Researcher: The binder covers a mostly helical surface on a phage-related protein from Bacillales, where hydrophobic side chains lie among charged ones. It is a nanobody, numbered sequentially rather than by an antibody scheme.

The target is: MKNQLIPYQKRDGTCPVDEFIDSLNQKDSAKVLRAMLILEELGLRAGAPLVKHLQDGIFELRVKQSSNIQRIMLFHWFQGNLILLHGFTKKTQKTPSSELERAKRYRADFLIRYAKEQIQDYLVEITERRGTNHE

The starting binder is: QVQLQESGGGLVQAGGSLRLSCAASGRTGRILAYGWYRQAPGKEREFVATIVLMEKTEYADSVKGRFTISRDNAKNTVYLQMNSLKPEDTAVYYCAARKYSFPFSAGRDEENYDYWGQGTQVTVSS

Predicted complex (target, then binder):
């Protein structure tokens, strides 16, 4: 089964993962994107140091760098579909509880809004909203 | 908000070489891949080469072994080294960039590219 990374989009159309990546300099954003490519290839079976289970099915993608400071929160939806919830930069090894609670809120919002049968509709929606237009 | 600007085009004799440059500016952090396309007079625009980050490259069959796509992260610039040029390589060459979308595929379709440059003319004389 092929893994698929899918970003969560808030009801207002913003994508927390996109905003996080946009906040990074080029060097750090490239490393985050590379980590996402590896996660797509290997899935959650990659394990440490790339991905770690935190709590209740929330996982943390850990961008490999000198201090291991960029993180992306995600969960597995179904059939290898990994929903990327949000990202953050931290100064310590412990994940702040506020970031875990945010991930849980975003997961709850996503699951209320979409059934698994709607995955293709969601993929179309997020492509149109993520600024594919050059007007 | 990404701007792409090509340079390095010109007139060259068959068998010669050129290096095209594409300078990217703006919010480039979400760009997963860059590509080169070309359009000869009276023809549809066609795929030439793509590079995903700095890892995976793909080439059109007609340019394999002669063209090399590469990237300089420090300069935020993508290159197309074109060797052993032929008259049929004559075209306007366009740089393109694609934001990440998952699942990622290294697609060749121009509809997958979000940003396009203005193009630079390459003319190969016999």
């Amino acid at each position: 089964m092929k893994n698929q990374l899918i970003p969560y989009q808030k009801r207002d159309g913003t994508c927390p993962v996109d905003e996080f990546i946009d906040s990074l300099n080029q060097k750090d954003s490239a490393k985050v994107l590379r980590a996402m490519l590896i996660l797509e290839e290997l899935g959650l079976r990659a394990g440490a140091p790339l991905v770690k289970h935190l709590q209740d099915g929330i996982f943390e993608l850990r961008v490999k760098q000198s201090s291991n400071i960029q993180r992306i929160m995600l969960f597995h939806w179904f059939q290898g579909n990994l929903i990327l919830l949000h990202g953050f930069t931290k100064k310590t090894q412990k994940t702040p509880s506020s970031e875990l609670e945010r991930a849980k809120r975003y997961r709850a919002d996503f699951l209320i809004r979409y059934a698994k049968e709607q995955i293709q509709d969601y993929l179309v929606e997020i492509t149109e909203r993520r600024g594919t237009n050059h007007e | 908000q990404v701007q792409l600007q090509e340079s390095g085009g010109g007139l060259v004799q068959a068998g010669g070489s050129l290096r095209l440059s594409c300078a990217a500016s703006g919010r480039t952090g979400r760009i997963l891949a860059y590509g080169w396309y070309r359009q000869a007079p009276g023809k549809e625009r066609e795929f030439v080469a793509t590079i995903v980050l700095m890892e995976k490259t793909e080439y059109a069959d007609s340019v394999k072994g002669r063209f090399t796509i590469s990237r300089d992260n420090a300069k935020n610039t993508v290159y197309l080294q074109m060797n052993s040029l032929k008259p049929e390589d004559t075209a306007v060459y366009y740089c393109a960039a694609r934001k990440y979308s998952f699942p990622f595929s290294a697609g060749r379709d121009e509809e997958n590219y979000d940003y396009w440059g203005q193009g630079t003319q390459v003319t190969v004389s016999s």

Modeller: The structures and outcomes are all computed, and none is measured. At the start, the binder's R30 in CDR1 forms salt bridges with target D18 and D22, its E55 in CDR2 pairs with target R34, and CDR3 lays aromatic rings on the hydrophobic patch. Each round makes replacements in the template, the best design so far, and is judged against it.

Researcher: The binder's Y100, in CDR3, hydrogen-bonds to target D18, rests against I21 and L33, and bonds through its backbone to R130. Is Y100Q predicted to strengthen or weaken binding?

Modeller: It is predicted to weaken it greatly. Glutamine keeps only the L33 contact, and the binder shifts. Its flexible, polar side chain probably cannot match a ring that covers hydrophobic surface while holding a hydroxyl toward D18.

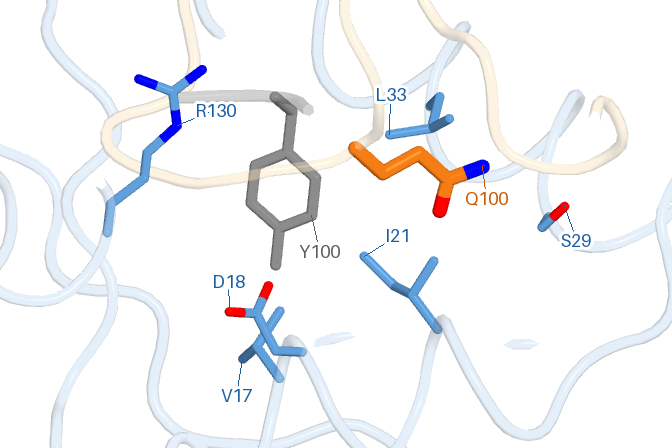
Y100Q near target D18, I21 and L33, with the old side chain gray, the new one orange and target residues blue. Dashes in these pictures mark polar contacts in a single prediction; the text goes by what most predictions agree on, which may be fewer bonds.

Researcher: L53 in the binder's CDR2 lies against target L33, R34 and L37. Say whether L53Q hurts or helps predicted binding.

Modeller: It hurts, in the prediction. Glutamine touches only L37, which binder V52 now also reaches. A polar amide is likely a poor partner for this leucine-rich stretch of helix.

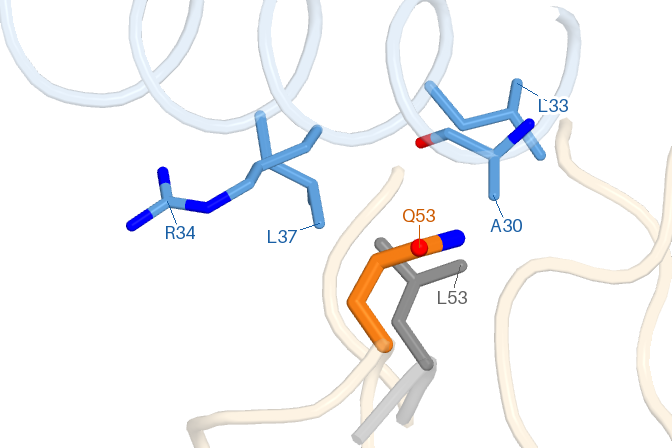
L53Q beside target A30, L33, R34 and L37.

Researcher: In CDR3, F102 contacts target L5, and D114 grazes target H134. Do F102V and D114L together make the modelled binder stickier?

Modeller: No, it is predicted to be less sticky. V102 trades L5 for target I6, P7 and I126, L114 just brushes G131, and binder F104 loses its backbone hydrogen bond to target E40. The smaller valine may reseat the loop, but either replacement could be responsible.

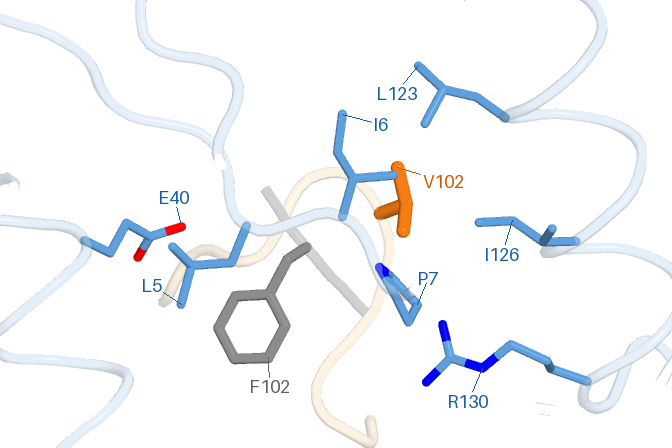
F102V among target L5, I6, P7 and I126.

Researcher: The binder's L32, in CDR1, leans on target L37, while its D114 skims H134. Is predicted binding tighter or looser after L32I with D114N?

Modeller: Looser, as computed. I32 makes only a glancing contact with target L33, and N114 has no lasting partner. Isoleucine branches nearer the backbone and may fit less well, though its effect cannot be separated from the lost charge at 114.

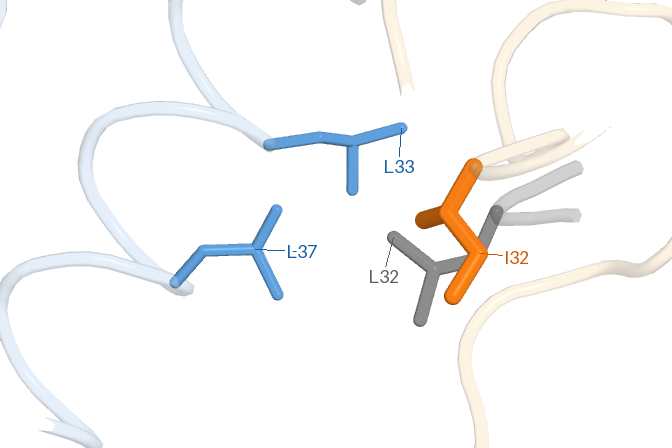
L32I next to target L33 and L37.

Researcher: Binder D114 has just that faint contact with target H134. Does D114A alone reduce the predicted hold?

Modeller: Yes, the predicted hold is reduced. Alanine settles against H134, while binder L32 leaves target L37 and Y100 loses its backbone bond to target R130. The local contact does not explain the result. Every replacement at 114 removes a negative charge, so that charge may help indirectly.

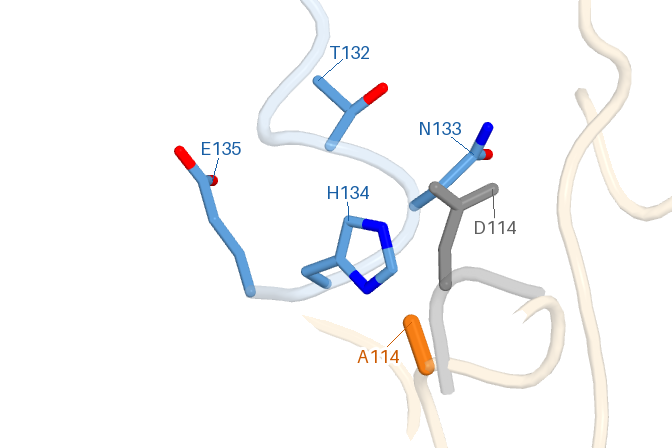
D114A near target T132, N133, H134 and E135.

Researcher: F104 in CDR3 sits against target L37 and E40, with a backbone hydrogen bond to E40. Is F104L expected to strengthen or weaken binding?

Modeller: It is expected to strengthen it, and F104L enters the template. Leucine keeps those contacts and adds target M36, while binder F102 gains target L84. A compact aliphatic side chain probably fits this helix better than the ring. The gain comes despite binder R30 leaving target I21 and Y100 losing its backbone bond to R130, so that bond seems dispensable.

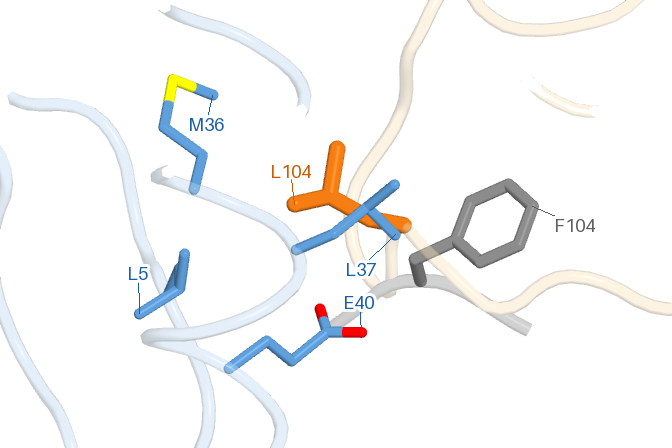
F104L with target L5, M36, L37 and E40.

Researcher: In this template, binder L32 touches target L33 and L37, and P103 in CDR3 hardly reaches target E40. Say whether L32V with P103T hurts or helps modelled binding.

Modeller: The pair hurts modelled binding badly. V32 keeps only L33. T103 gains a hydrogen bond to E40, but binder Y100 comes off target I21 and L33, and F102 leaves L5 and picks up L123 and I126. Proline may keep CDR3 in shape, although the shorter residue at 32 could also contribute.

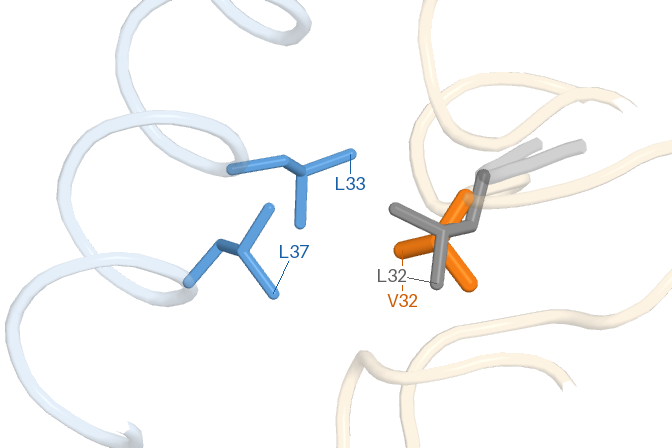
L32V beside target L33 and L37.

Researcher: Binder F102 now nestles among target L5, P7, M36, L84 and R130, and binder L104 covers M36, L37 and E40. Do F102N and L104I make the binder stickier in the prediction?

Modeller: No, the prediction is less sticky. Neither new residue keeps a stable contact, and the binder moves, giving up hydrogen bonds to target Q26, S29 and E40. A polar group in a hydrophobic site and altered branching at 104 are both plausible causes.

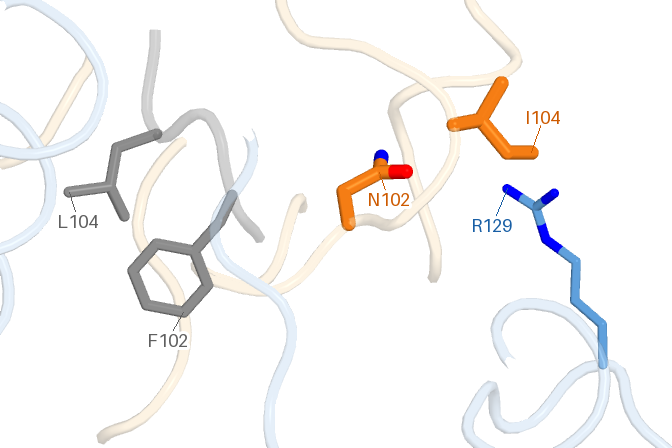
L104I and F102N, with target R129 drawn and the old binder laid onto the new pose.

Researcher: Binder Y100 spans target D18, I21 and L33, and L104 lies on target M36, L37 and E40. Are Y100R and L104Y together predicted to strengthen or weaken binding?

Modeller: They are predicted to weaken it sharply. In a shifted pose, R100 still touches I21 and L33 but bonds to target S29. Y104 takes over the bond to D18 and sits among target L5, P7, M36 and L84. The rearranged loop apparently fits worse, and neither replacement can be singled out.

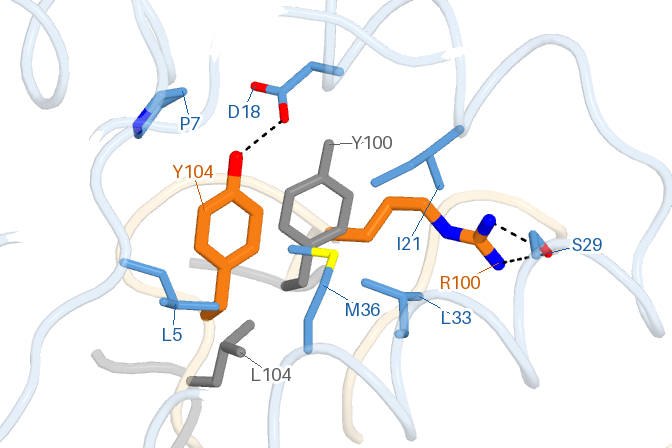
L104Y and Y100R among target L5, P7, D18, I21, S29, L33 and M36.

Researcher: S101 in CDR3 has no consistent contact with the target. Is computed binding tighter or looser after S101A?

Modeller: Computed binding is looser. Alanine brushes target R130, and binder Y34 gains a hydrogen bond to target Q26, so the contacts do not account for the loss. The serine hydroxyl might support the loop's own shape.

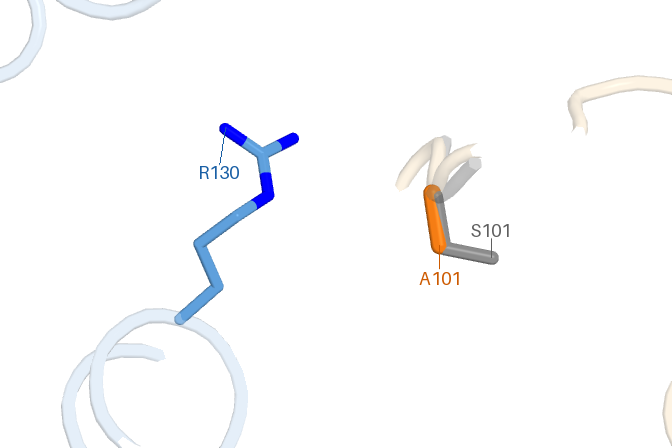
S101A near target R130.

Researcher: Binder L53 contacts target A30, L33, R34 and L37, while R98 in CDR3 has no regular partner on the target. Does L53V with R98A reduce the expected hold?

Modeller: No, the expected hold becomes firmer, and both join F104L in the template. V53 keeps L33 and R34, and A98 stays out of contact. Binder Y34 now bonds to and presses against target Q26, T28 swaps its hydrogen bond to Q26 for packing, and S105 loses its bonds to target E40. Unlike glutamine, valine keeps position 53 hydrophobic, which probably suits the helix, but the gain could come from either replacement.

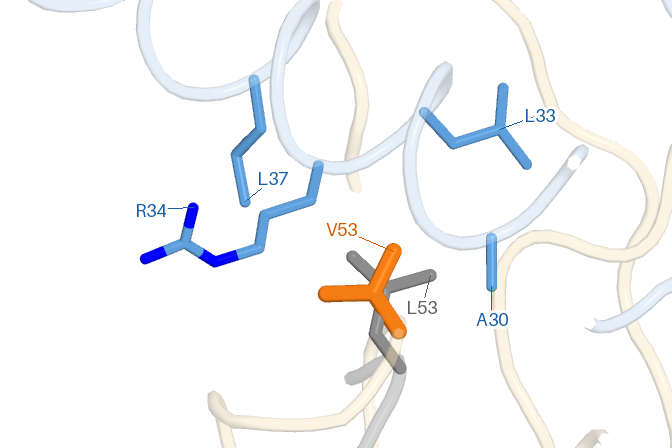
L53V beside target A30, L33, R34 and L37.

Researcher: G29 in CDR1 makes a backbone hydrogen bond to target S29, and Y100 still meets target D18, I21 and L33. Say whether G29N with Y100W hurts or helps predicted binding.

Modeller: It is predicted to hurt. N29 bonds to the backbone of target I21, D22 and L24. W100 moves to target L5, P7, V17, M36, L84 and R130, with no bond to D18. Losing the tyrosine's contacts may outweigh all these additions, though this round does not separate the two replacements.

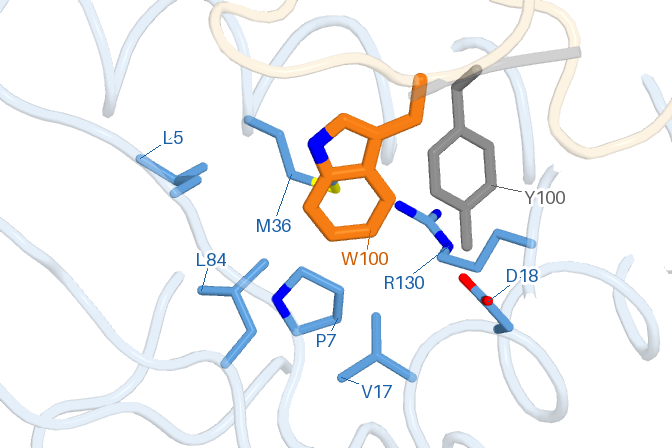
Y100W with target L5, P7, V17, D18, M36 and L84.

Researcher: Y100P replaces the binder's ring at target D18, I21 and L33, and L104K replaces its leucine at M36, L37 and E40. Does the pair make the modelled binder stickier?

Modeller: No, it is predicted to be far less sticky. The binder cannot be placed reliably, so there are no new contacts to describe. Proline may distort CDR3, and lysine may put a charge against hydrophobic surface, even with E40 nearby.

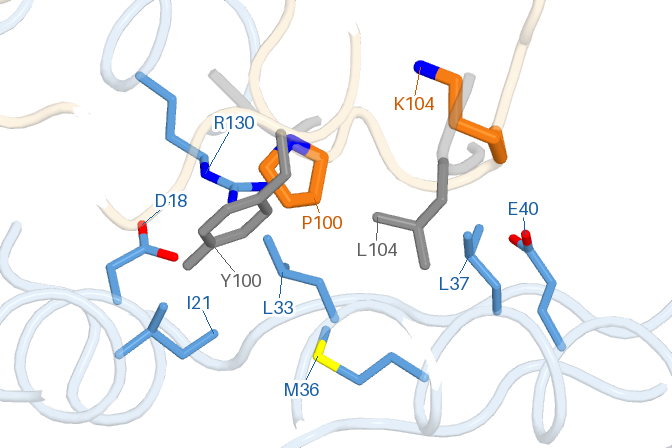
The sites of Y100P and L104K, with target D18, I21, L33, M36, L37 and E40.

Researcher: M54 in CDR2 makes no persistent contact, whereas Y100 engages target D18, I21 and L33. Is predicted binding tighter or looser after M54N with Y100W?

Modeller: Much looser, by prediction. N54 reaches target R34 and L37. W100 again lies toward target L5, P7, M36 and L84, with a backbone bond to R130 but no bond to D18. Tryptophan is the likelier cause, as it recurs from the G29N pairing, but M54N may share in the loss.

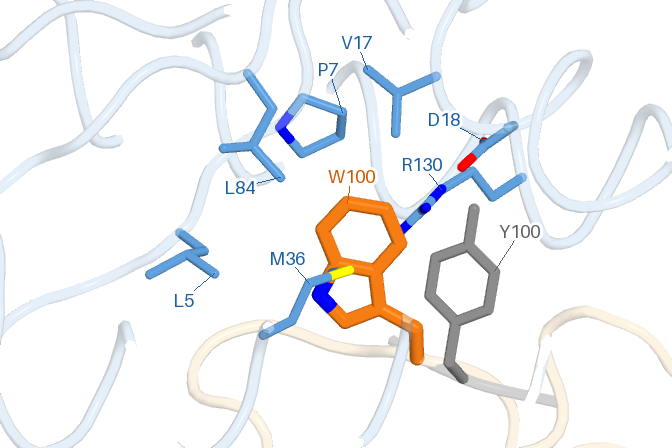
Y100W near target P7, V17, D18, M36, L84 and R130.

Researcher: Does Y100W alone, replacing that same tyrosine at target D18, I21 and L33, reduce the computed hold?

Modeller: Yes, the computed hold is greatly reduced. Tryptophan touches target P7, L33, M36 and L84 but loses D18 and I21, and binder F102 loses M36. This replacement is thus enough on its own. The larger ring lacks the hydroxyl and probably intrudes on the space F102 uses.

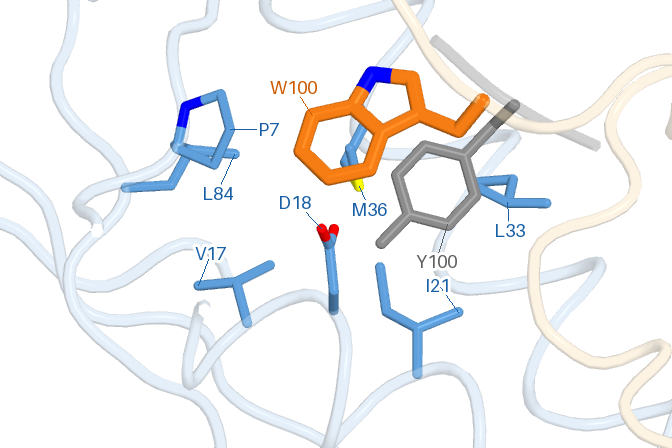
Y100W among target P7, D18, I21, L33, M36 and L84.

Researcher: Neither S101 nor N112, both in CDR3, stays in contact with the target. Are S101P and N112G together predicted to strengthen or weaken binding?

Modeller: They are predicted to weaken it a great deal. P101 meets target P7 and R130, but the binder changes position, its T28, G29 and L32 losing contacts with target Q26, S29 and L33 respectively. Proline restricts a backbone and glycine loosens one, so either could reshape CDR3 and displace CDR1.

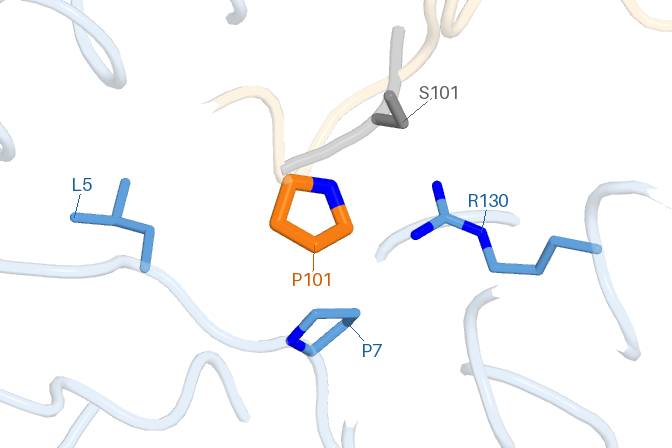
S101P beside target L5, P7 and R130.

Researcher: Binder S101 has no settled partner, and P103 only grazes target E40. Say whether S101Q with P103K hurts or helps expected binding.

Modeller: It is expected to hurt severely. Q101 lightly touches target T127 and R130, and K103 lands near target K2, another positive charge. Binder T28 and Y34 no longer press on target Q26. Charge repulsion and loss of the proline's stiffness are plausible reasons, though S101Q may contribute.

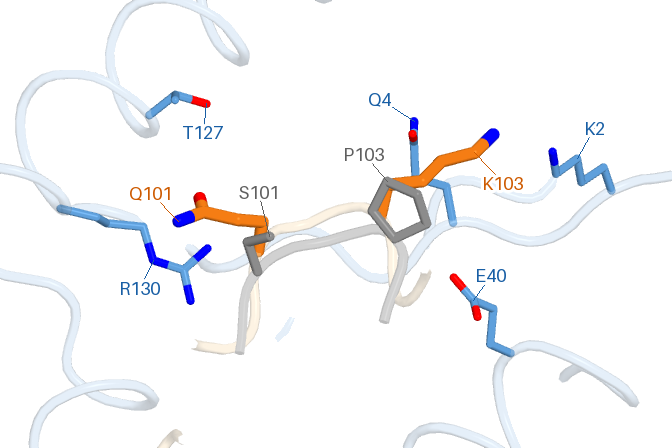
P103K and S101Q near target K2, Q4, E40, T127 and R130.

Researcher: Which design is best overall?

Modeller: The template carrying L53V, R98A and F104L, which is predicted to bind far better than the start and has a confidently modelled interface.

Its sequence is: QVQLQESGGGLVQAGGSLRLSCAASGRTGRILAYGWYRQAPGKEREFVATIVVMEKTEYADSVKGRFTISRDNAKNTVYLQMNSLKPEDTAVYYCAAAKYSFPLSAGRDEENYDYWGQGTQVTVSS

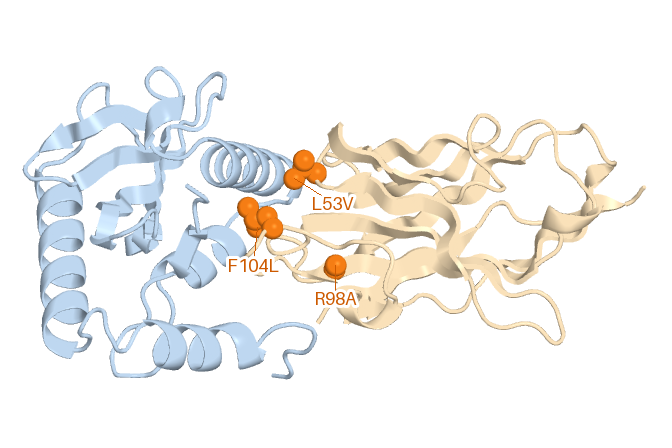
The whole final complex, with the target pale blue, the binder pale orange and the side chains from L53V, R98A and F104L as orange spheres.

Researcher: What does this target want from a binder?

Modeller: The predictions favor a closely fitted hydrophobic centre, supplied largely by CDR3. That means tyrosine at 100, bonding to target D18 while covering I21 and L33; phenylalanine at 102, against target L5, P7, M36 and L84; and leucine at 104, against target M36, L37 and E40. Binder L32 and V53 extend this cover over target L33. Single replacements support the choices at 100 and 104, whereas L32, V53, A98, F102 and P103 rest on paired ones.

Around that centre, the favored design pairs its R27 and R30 with the acidic patch at target D18 and D22, and its E55 with target R34, while its Y34, R71 and N76 hydrogen-bond to target Q26. No round varies those binder positions.

The predictions favor keeping the binder's S101, P103 and D114, although they make little direct contact. They disfavor polar or charged replacements at 53, 102 and 104, aromatic bulk at 104, new prolines at 100 or 101, and every substitute tried for Y100, even one that touches more of the target.